Binder variants against a bacterial putative N-acetylmannosamine-6-phosphate 2-epimerase

Target sequence: MLAQVKNGLIVSCQALPDEPLHSSFIMSKLALAAFQGGACGIRANTKEDIVEIKKEVPLPIIGIVKRDYQGSSVFITATKKEIDELIESGCEMIAMDATDRRRPKSATIRDIIKHTNRSAPHVELMADIATVEEAISAQKLGFDCISTTLHGYTEGTNGKKLYDDDFSFLKKVIEHVSIPVIAEGNIVTPDMYKRCKEIGAFACVVGGAITRPKEITKRFINVCG

Starting binder: GREEIIKEIKRLAKELGRYGKKASTNTDWYAEDGDEEDKDDAIYDVKVMFELIAQIKELVNQL

Computed backbone of the complex, before any changes:
Amino acid sequence: MLAQVKNGLIVSCQALPDEPLHSSFIMSKLALAAFQGGACGIRANTKEDIVEIKKEVPLPIIGIVKRDYQGSSVFITATKKEIDELIESGCEMIAMDATDRRRPKSATIRDIIKHTNRSAPHVELMADIATVEEAISAQKLGFDCISTTLHGYTEGTNGKKLYDDDFSFLKKVIEHVSIPVIAEGNIVTPDMYKRCKEIGAFACVVGGAITRPKEITKRFINVCG
Amino acid sequence: GREEIIKEIKRLAKELGRYGKKASTNTDWYAEDGDEEDKDDAIYDVKVMFELIAQIKELVNQL
């Protein structure tokens, strides 16, 4: 996957069960539109959505499973169960929470990586991180790439935006790891996309600014915010 | 065609590097925990690397 998405735009196509667009059919049509617009890859949630997207577009897919577990704030591909579902989907890359937060069922990132490598050794692994320290640890664990997905979405990073201080967090991650860094989160304009590429992001993922009409509508309503 | 052979050599060379990284990671884990499964995983990674090298050699000979 990484070779196919280098210097390109990956589009996130996701709608949760409580969103009006929650439908594998709708997600496949958003992915087709993104492909026609020049996207080089898709990020998608659930086996069901991934299977339908793969029918519509010849693009490589980063797969996740968002699932809540009682007693854990880790919800992105948290356990081996989500890994097995994603392997069955045929996605080319699996993204998972690689923060230092406690996972459900005493799972560890190391155990999940071992399971993935034994079950589907050709599938690439993306580490969704919130901090520079987590990026460094993910590189040591053998992830194929880093994604800034969780920056601003953990207790220790709450309220931070990827674009803060001219993307200083993105710059720091790139400086501290030697594996590809993918910019994801708070990329809301083409100029921000261009800036992330100039900084040295291997690729960018955009969701809310392209495929989430609720979030796009809110941005227009909240002109000052 | 020659261009397709070169493209496949490059793809296999990338995969060779990826398995080298896996072998390195599994060796480090074995050194930390002494778990023989980590050693066995590293040996398997090296076996895959030898298979990839043989495939690349065959493709180079077709150029």

All structures, and every gain or loss of binding, were computed rather than measured.

1. Arg18→Met, in the binder's first helix, was predicted to be deleterious. Arginine had hydrogen-bonded to the backbone of target Pro121 and Val123, rested against Glu124 and formed a salt bridge with Asp144. The variant could not be placed reliably, perhaps because methionine's side chain cannot donate hydrogen bonds. The starting binder remained the parent sequence.

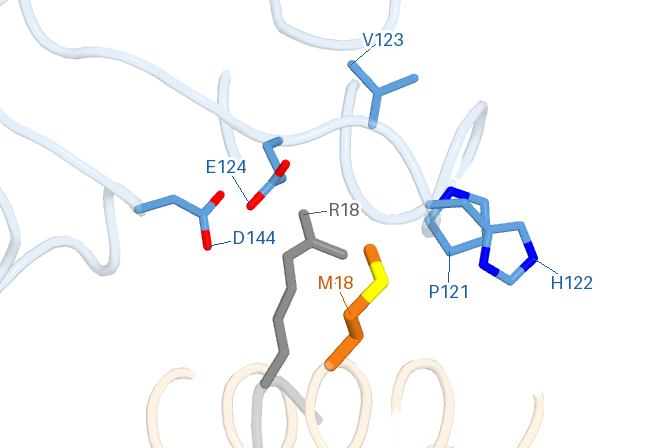
Arg18→Met beside target Pro121, Val123 and Asp144, with the old side chain gray, the new one orange and target residues blue. Dashes in these pictures mark polar contacts in a single prediction; the discussion ignores those that don't recur across predictions.

2. Glu15→Leu with Asp33→Arg was expected to enhance affinity. Both lay in the first helix. Leu15 replaced a hydrogen bond to target His122 with nonpolar contact, while Arg33 turned a salt bridge with target Arg110 into a seemingly unfavorable meeting of positive charges. Binder Lys21 gained a salt bridge to target Asp144, Lys22 a contact with Pro121, and Asn26 a hydrogen bond to Lys114, although binder Asp38 lost its bridge to Arg110. The gains may have outweighed the costs, but neither swap was tested alone. This variant became the parent sequence.

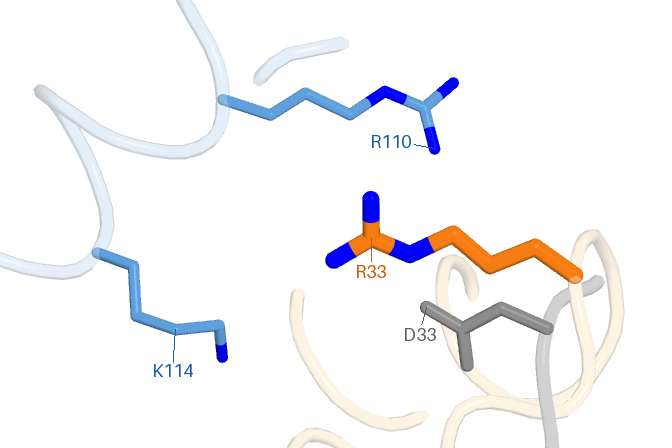
Asp33→Arg near target Arg110 and Lys114.

3. Asp41→Gln made the design far less likely to bind, by the model. From the binder's second helix, the aspartate had formed salt bridges with Lys114 and Arg118 on a target helix. No dependable complex emerged, suggesting that a neutral amide could not replace the negative charge between them.

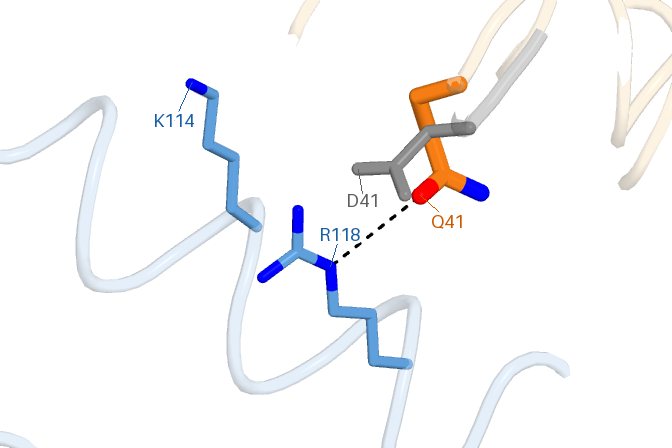
Asp41→Gln with target Lys114 and Arg118.

4. Arg18→Asp plus Glu32→Lys was predicted to be strongly deleterious, and the binding geometry was uncertain. Both swaps reversed a charge: binder Arg18 had paired with target Asp144, and binder Glu32 with target Arg110. Repulsion at either site, or loss of arginine's hydrogen bonds to the target backbone, could have been responsible.

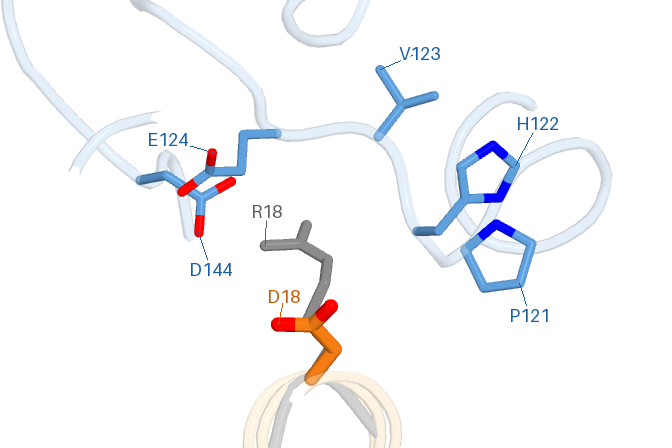
Arg18→Asp, overlaid on the parent's pose, near target Pro121, Val123, Glu124 and Asp144.

5. Asp38→Thr was expected to reduce affinity sharply. This second-helix aspartate had formed a salt bridge with target Lys114. The variant found no convincing placement, plausibly because threonine offered the lysine no opposite charge.

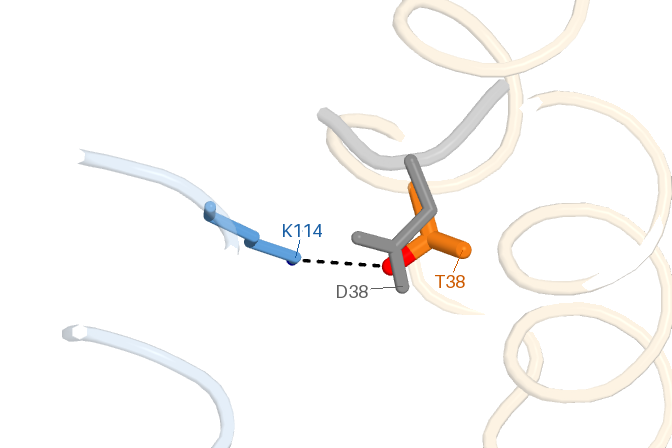
Asp38→Thr beside target Lys114.

6. With Glu37→Gly and Asp38→Ala, the design was predicted to bind much more weakly. The swaps removed the acids paired with target Arg118 and Lys114, respectively, and left no trustworthy bound structure. Glycine may also have loosened the binder's second helix, but these effects could not be separated.

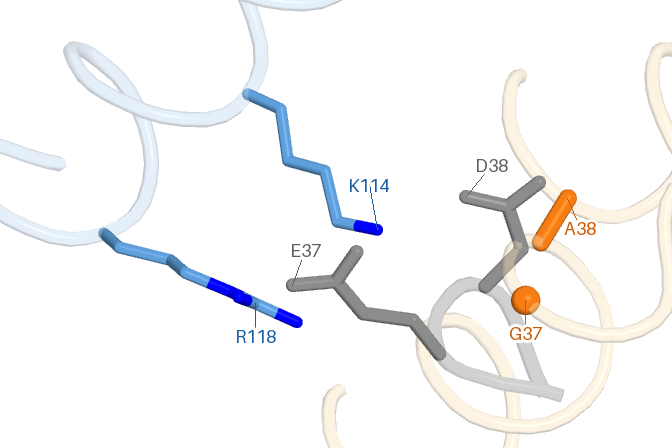
Glu37→Gly and Asp38→Ala with target Lys114 and Arg118.

7. Arg18→Met combined with Lys21→Glu was far less likely to bind, by the model, and its position on the target was unresolved. Binder Lys21 had touched target Gly142, hydrogen-bonded to the Phe143 backbone and paired with Asp144. The setback exceeded that of Arg18→Met alone, consistent with glutamate repelling Asp144, although the parent sequences differed.

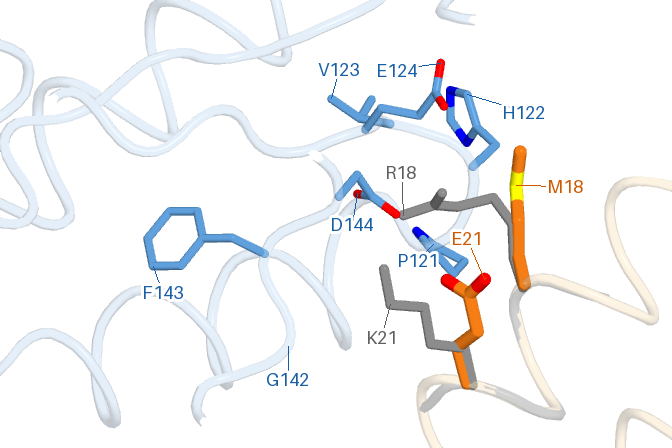
Arg18→Met and Lys21→Glu, overlaid on the parent's pose, with target Pro121 to Glu124 and Gly142 to Asp144.

8. Leu15→Phe with Arg33→Gly was predicted to be highly deleterious. Leucine had lain against target His122, and arginine near the like-charged target Arg110. Despite removing that apparent repulsion, the variant gave no reliable complex. The contacts did not explain this, though a bulky ring or a helix weakened by glycine might have contributed.

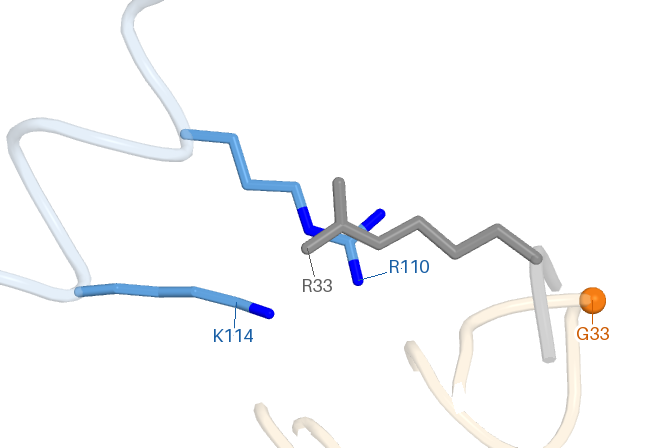
Arg33→Gly near target Arg110 and Lys114.

9. Tyr19→Arg, in the first helix, was expected to reduce affinity. Tyrosine had rested against target Pro121, which arginine only grazed, and binder Asn26 lost its hydrogen bond to target Lys114. An aromatic face probably suited proline's nonpolar ring better than a flexible, charged chain did.

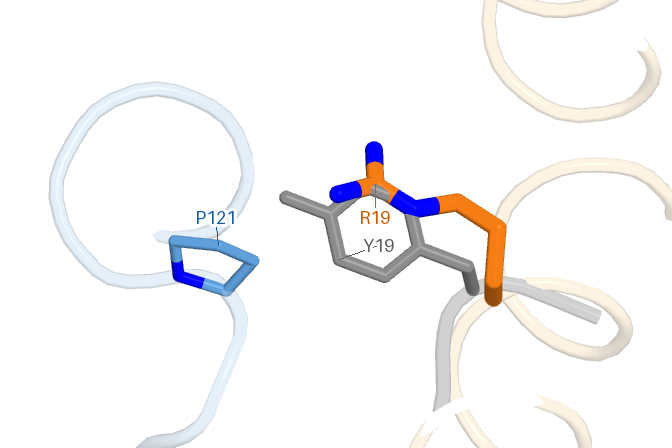
Tyr19→Arg beside target Pro121.

10. Lys14→His together with Arg18→Gln was predicted to be beneficial. Lys14 had made no lasting contact, whereas histidine hydrogen-bonded to the backbone of target His122 and nestled against His122 and Glu124. Gln18 kept the hydrogen bonds to the target's Pro121 and Val123 backbone while giving up Glu124 and Asp144. Hydrogen bonding thus seemed more important than charge at position 18, though His14 may have offset a loss there. Both swaps entered the parent sequence.

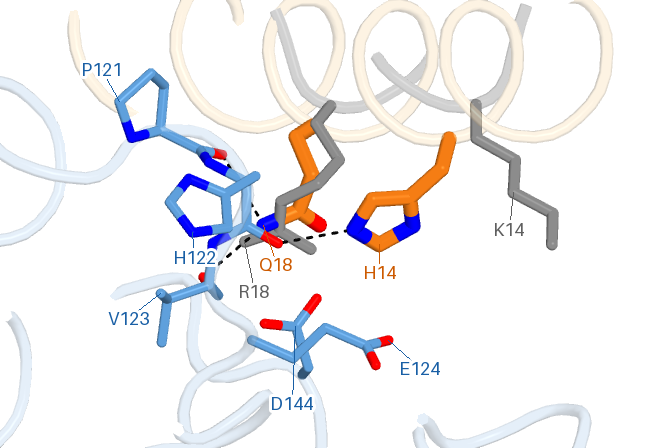
Arg18→Gln and Lys14→His with target Pro121, His122, Val123, Glu124 and Asp144.

11. The variant carrying His14→Phe and Asp41→Ile was predicted to bind far more weakly. Phe14 retained contact with target Glu124 but not His122, and Ile41 scarcely reached target Lys114 and Arg118, the aspartate's salt-bridge partners. Nearby contacts shifted: binder Arg33, Glu37 and Asp38 gained interactions with target Arg110 or Lys114, while binder Asn26 and Glu32 lost theirs. Either swap could have been costly, since each removed polar bonds.

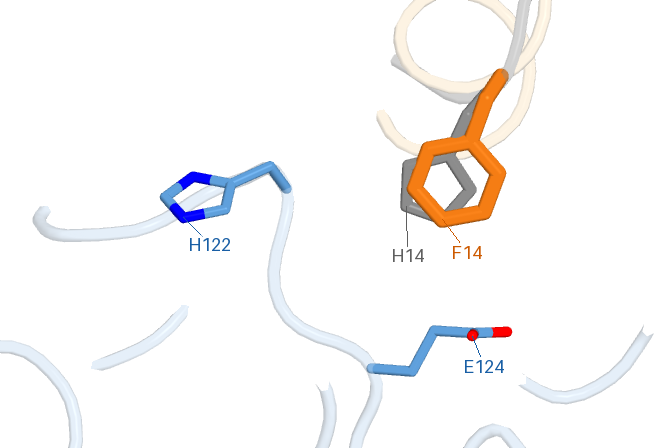
His14→Phe beside target His122 and Glu124.

12. Lys22→Phe yielded a design predicted to bind more tightly. Lysine had leaned on target Asn117 alone, while the ring covered both Asn117 and Pro121, probably a better fit where the target helix gave way to a loop. Binder Leu15 also reached Pro121, and binder Tyr44 met target Arg118 as Glu37 lost its hold on that residue. Phe22 was carried into the parent sequence.

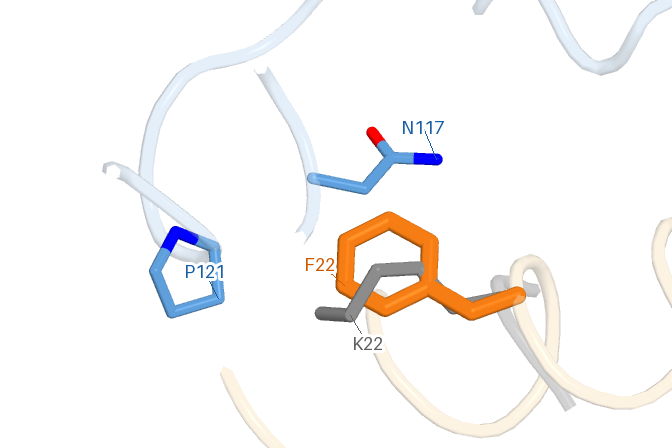
Lys22→Phe with target Asn117 and Pro121.

13. Phe22→Asn plus Asp41→Thr was expected to reduce affinity greatly. Asn22 stayed against target Asn117 and hydrogen-bonded to it, but left Pro121. Thr41 made no persistent contact where aspartate had bridged target Lys114 and Arg118, and binder Asn26 lost its bond to Lys114. The new hydrogen bond apparently could not repay the combined loss of ring and charge.

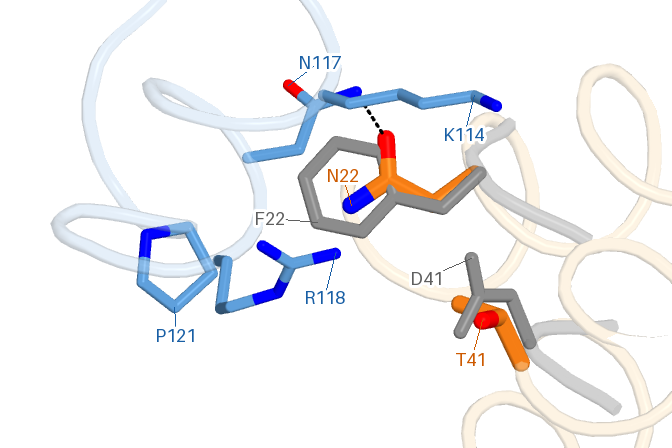
Phe22→Asn and Asp41→Thr with target Lys114, Asn117, Arg118 and Pro121.

14. Lys21→Arg with Phe22→Ala left the design much less likely to bind, by the model, with no well-defined bound arrangement. Alanine was presumably too small to cover target Asn117 and Pro121 as the ring had. Arginine preserved the charge but may have fitted target Gly142 and Asp144 less well than lysine. Neither effect was isolated.

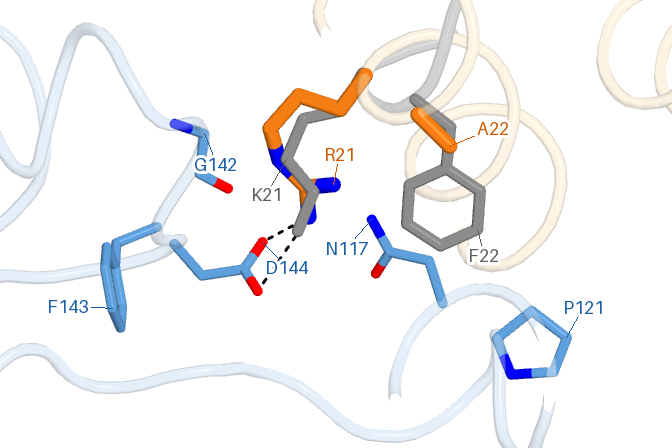
Lys21→Arg and Phe22→Ala with target Asn117, Pro121, Gly142 and Asp144.

15. Lys21→His was predicted to be deleterious. Histidine still touched target Gly142 and hydrogen-bonded to its backbone, but the salt bridge to Asp144 disappeared, as did binder Tyr44's contact with target Arg118. A shorter, mostly neutral side chain was probably a poorer partner for the aspartate.

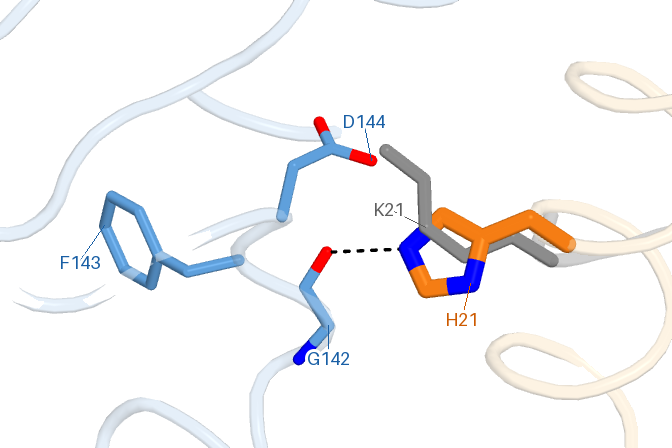
Lys21→His near target Gly142, Phe143 and Asp144.

16. Asp38→Asn was expected to reduce affinity severely. The salt bridge to target Lys114 became a hydrogen bond, binder Asn26 lost its bond to that lysine, and binder Lys21 no longer lay snugly against target Gly142. Because asparagine nearly matches aspartate in shape, this pointed to charge as the requirement, in line with the threonine and alanine variants.

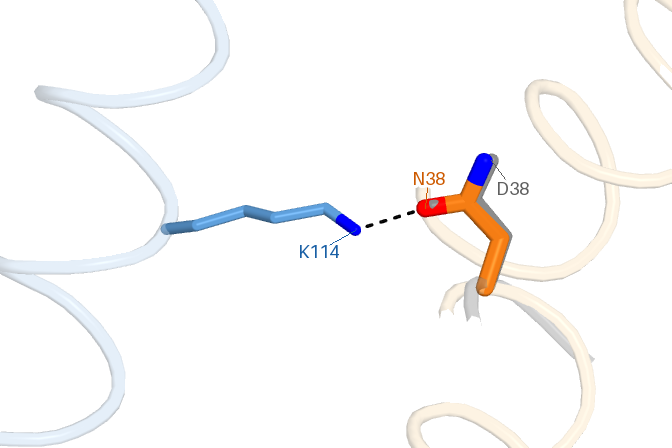
Asp38→Asn beside target Lys114.

Variant 12 was the best overall and was predicted to bind far more tightly than the starting binder. It carried Lys14→His, Glu15→Leu, Arg18→Gln, Lys22→Phe and Asp33→Arg.

Final binder: GREEIIKEIKRLAHLLGQYGKFASTNTDWYAERGDEEDKDDAIYDVKVMFELIAQIKELVNQL

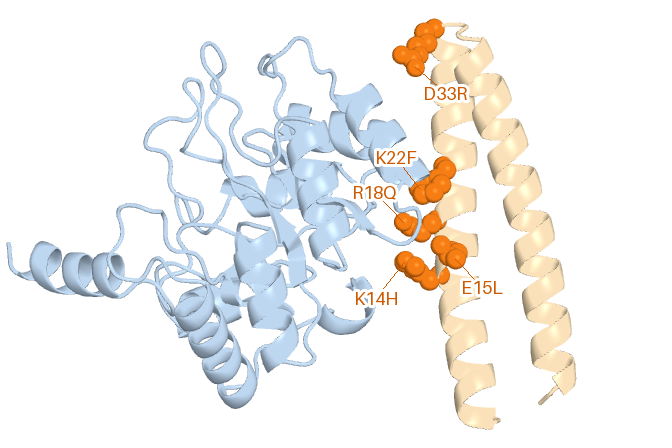
The final complex, with the target pale blue, the binder pale orange and side chains differing from the start as orange spheres.

Against target Lys114 and Arg118, the predictions favored negative charge at binder positions 38 and 41. Around the target's Pro121 loop, they favored hydrogen-bonding side chains at 14 and 18 (His, Gln) alongside nonpolar or aromatic ones at 15, 19 and 22 (Leu, Tyr, Phe). Lysine at 21 suited target Gly142 and Asp144. Binder Trp29 lay against target Arg110, Ile113, Lys114 and Leu141, and binder Asp45 paired with Arg118, but neither was varied; Glu32's bridge to target Arg110 was never tested alone. The predictions argued against neutralizing Asp38 or Asp41, even with similar amides, and against removing the rings beside Pro121. They also disfavored variants that reversed the charges at 18, 21 or 32 or put glycine into the helices, though those changes came only in paired swaps.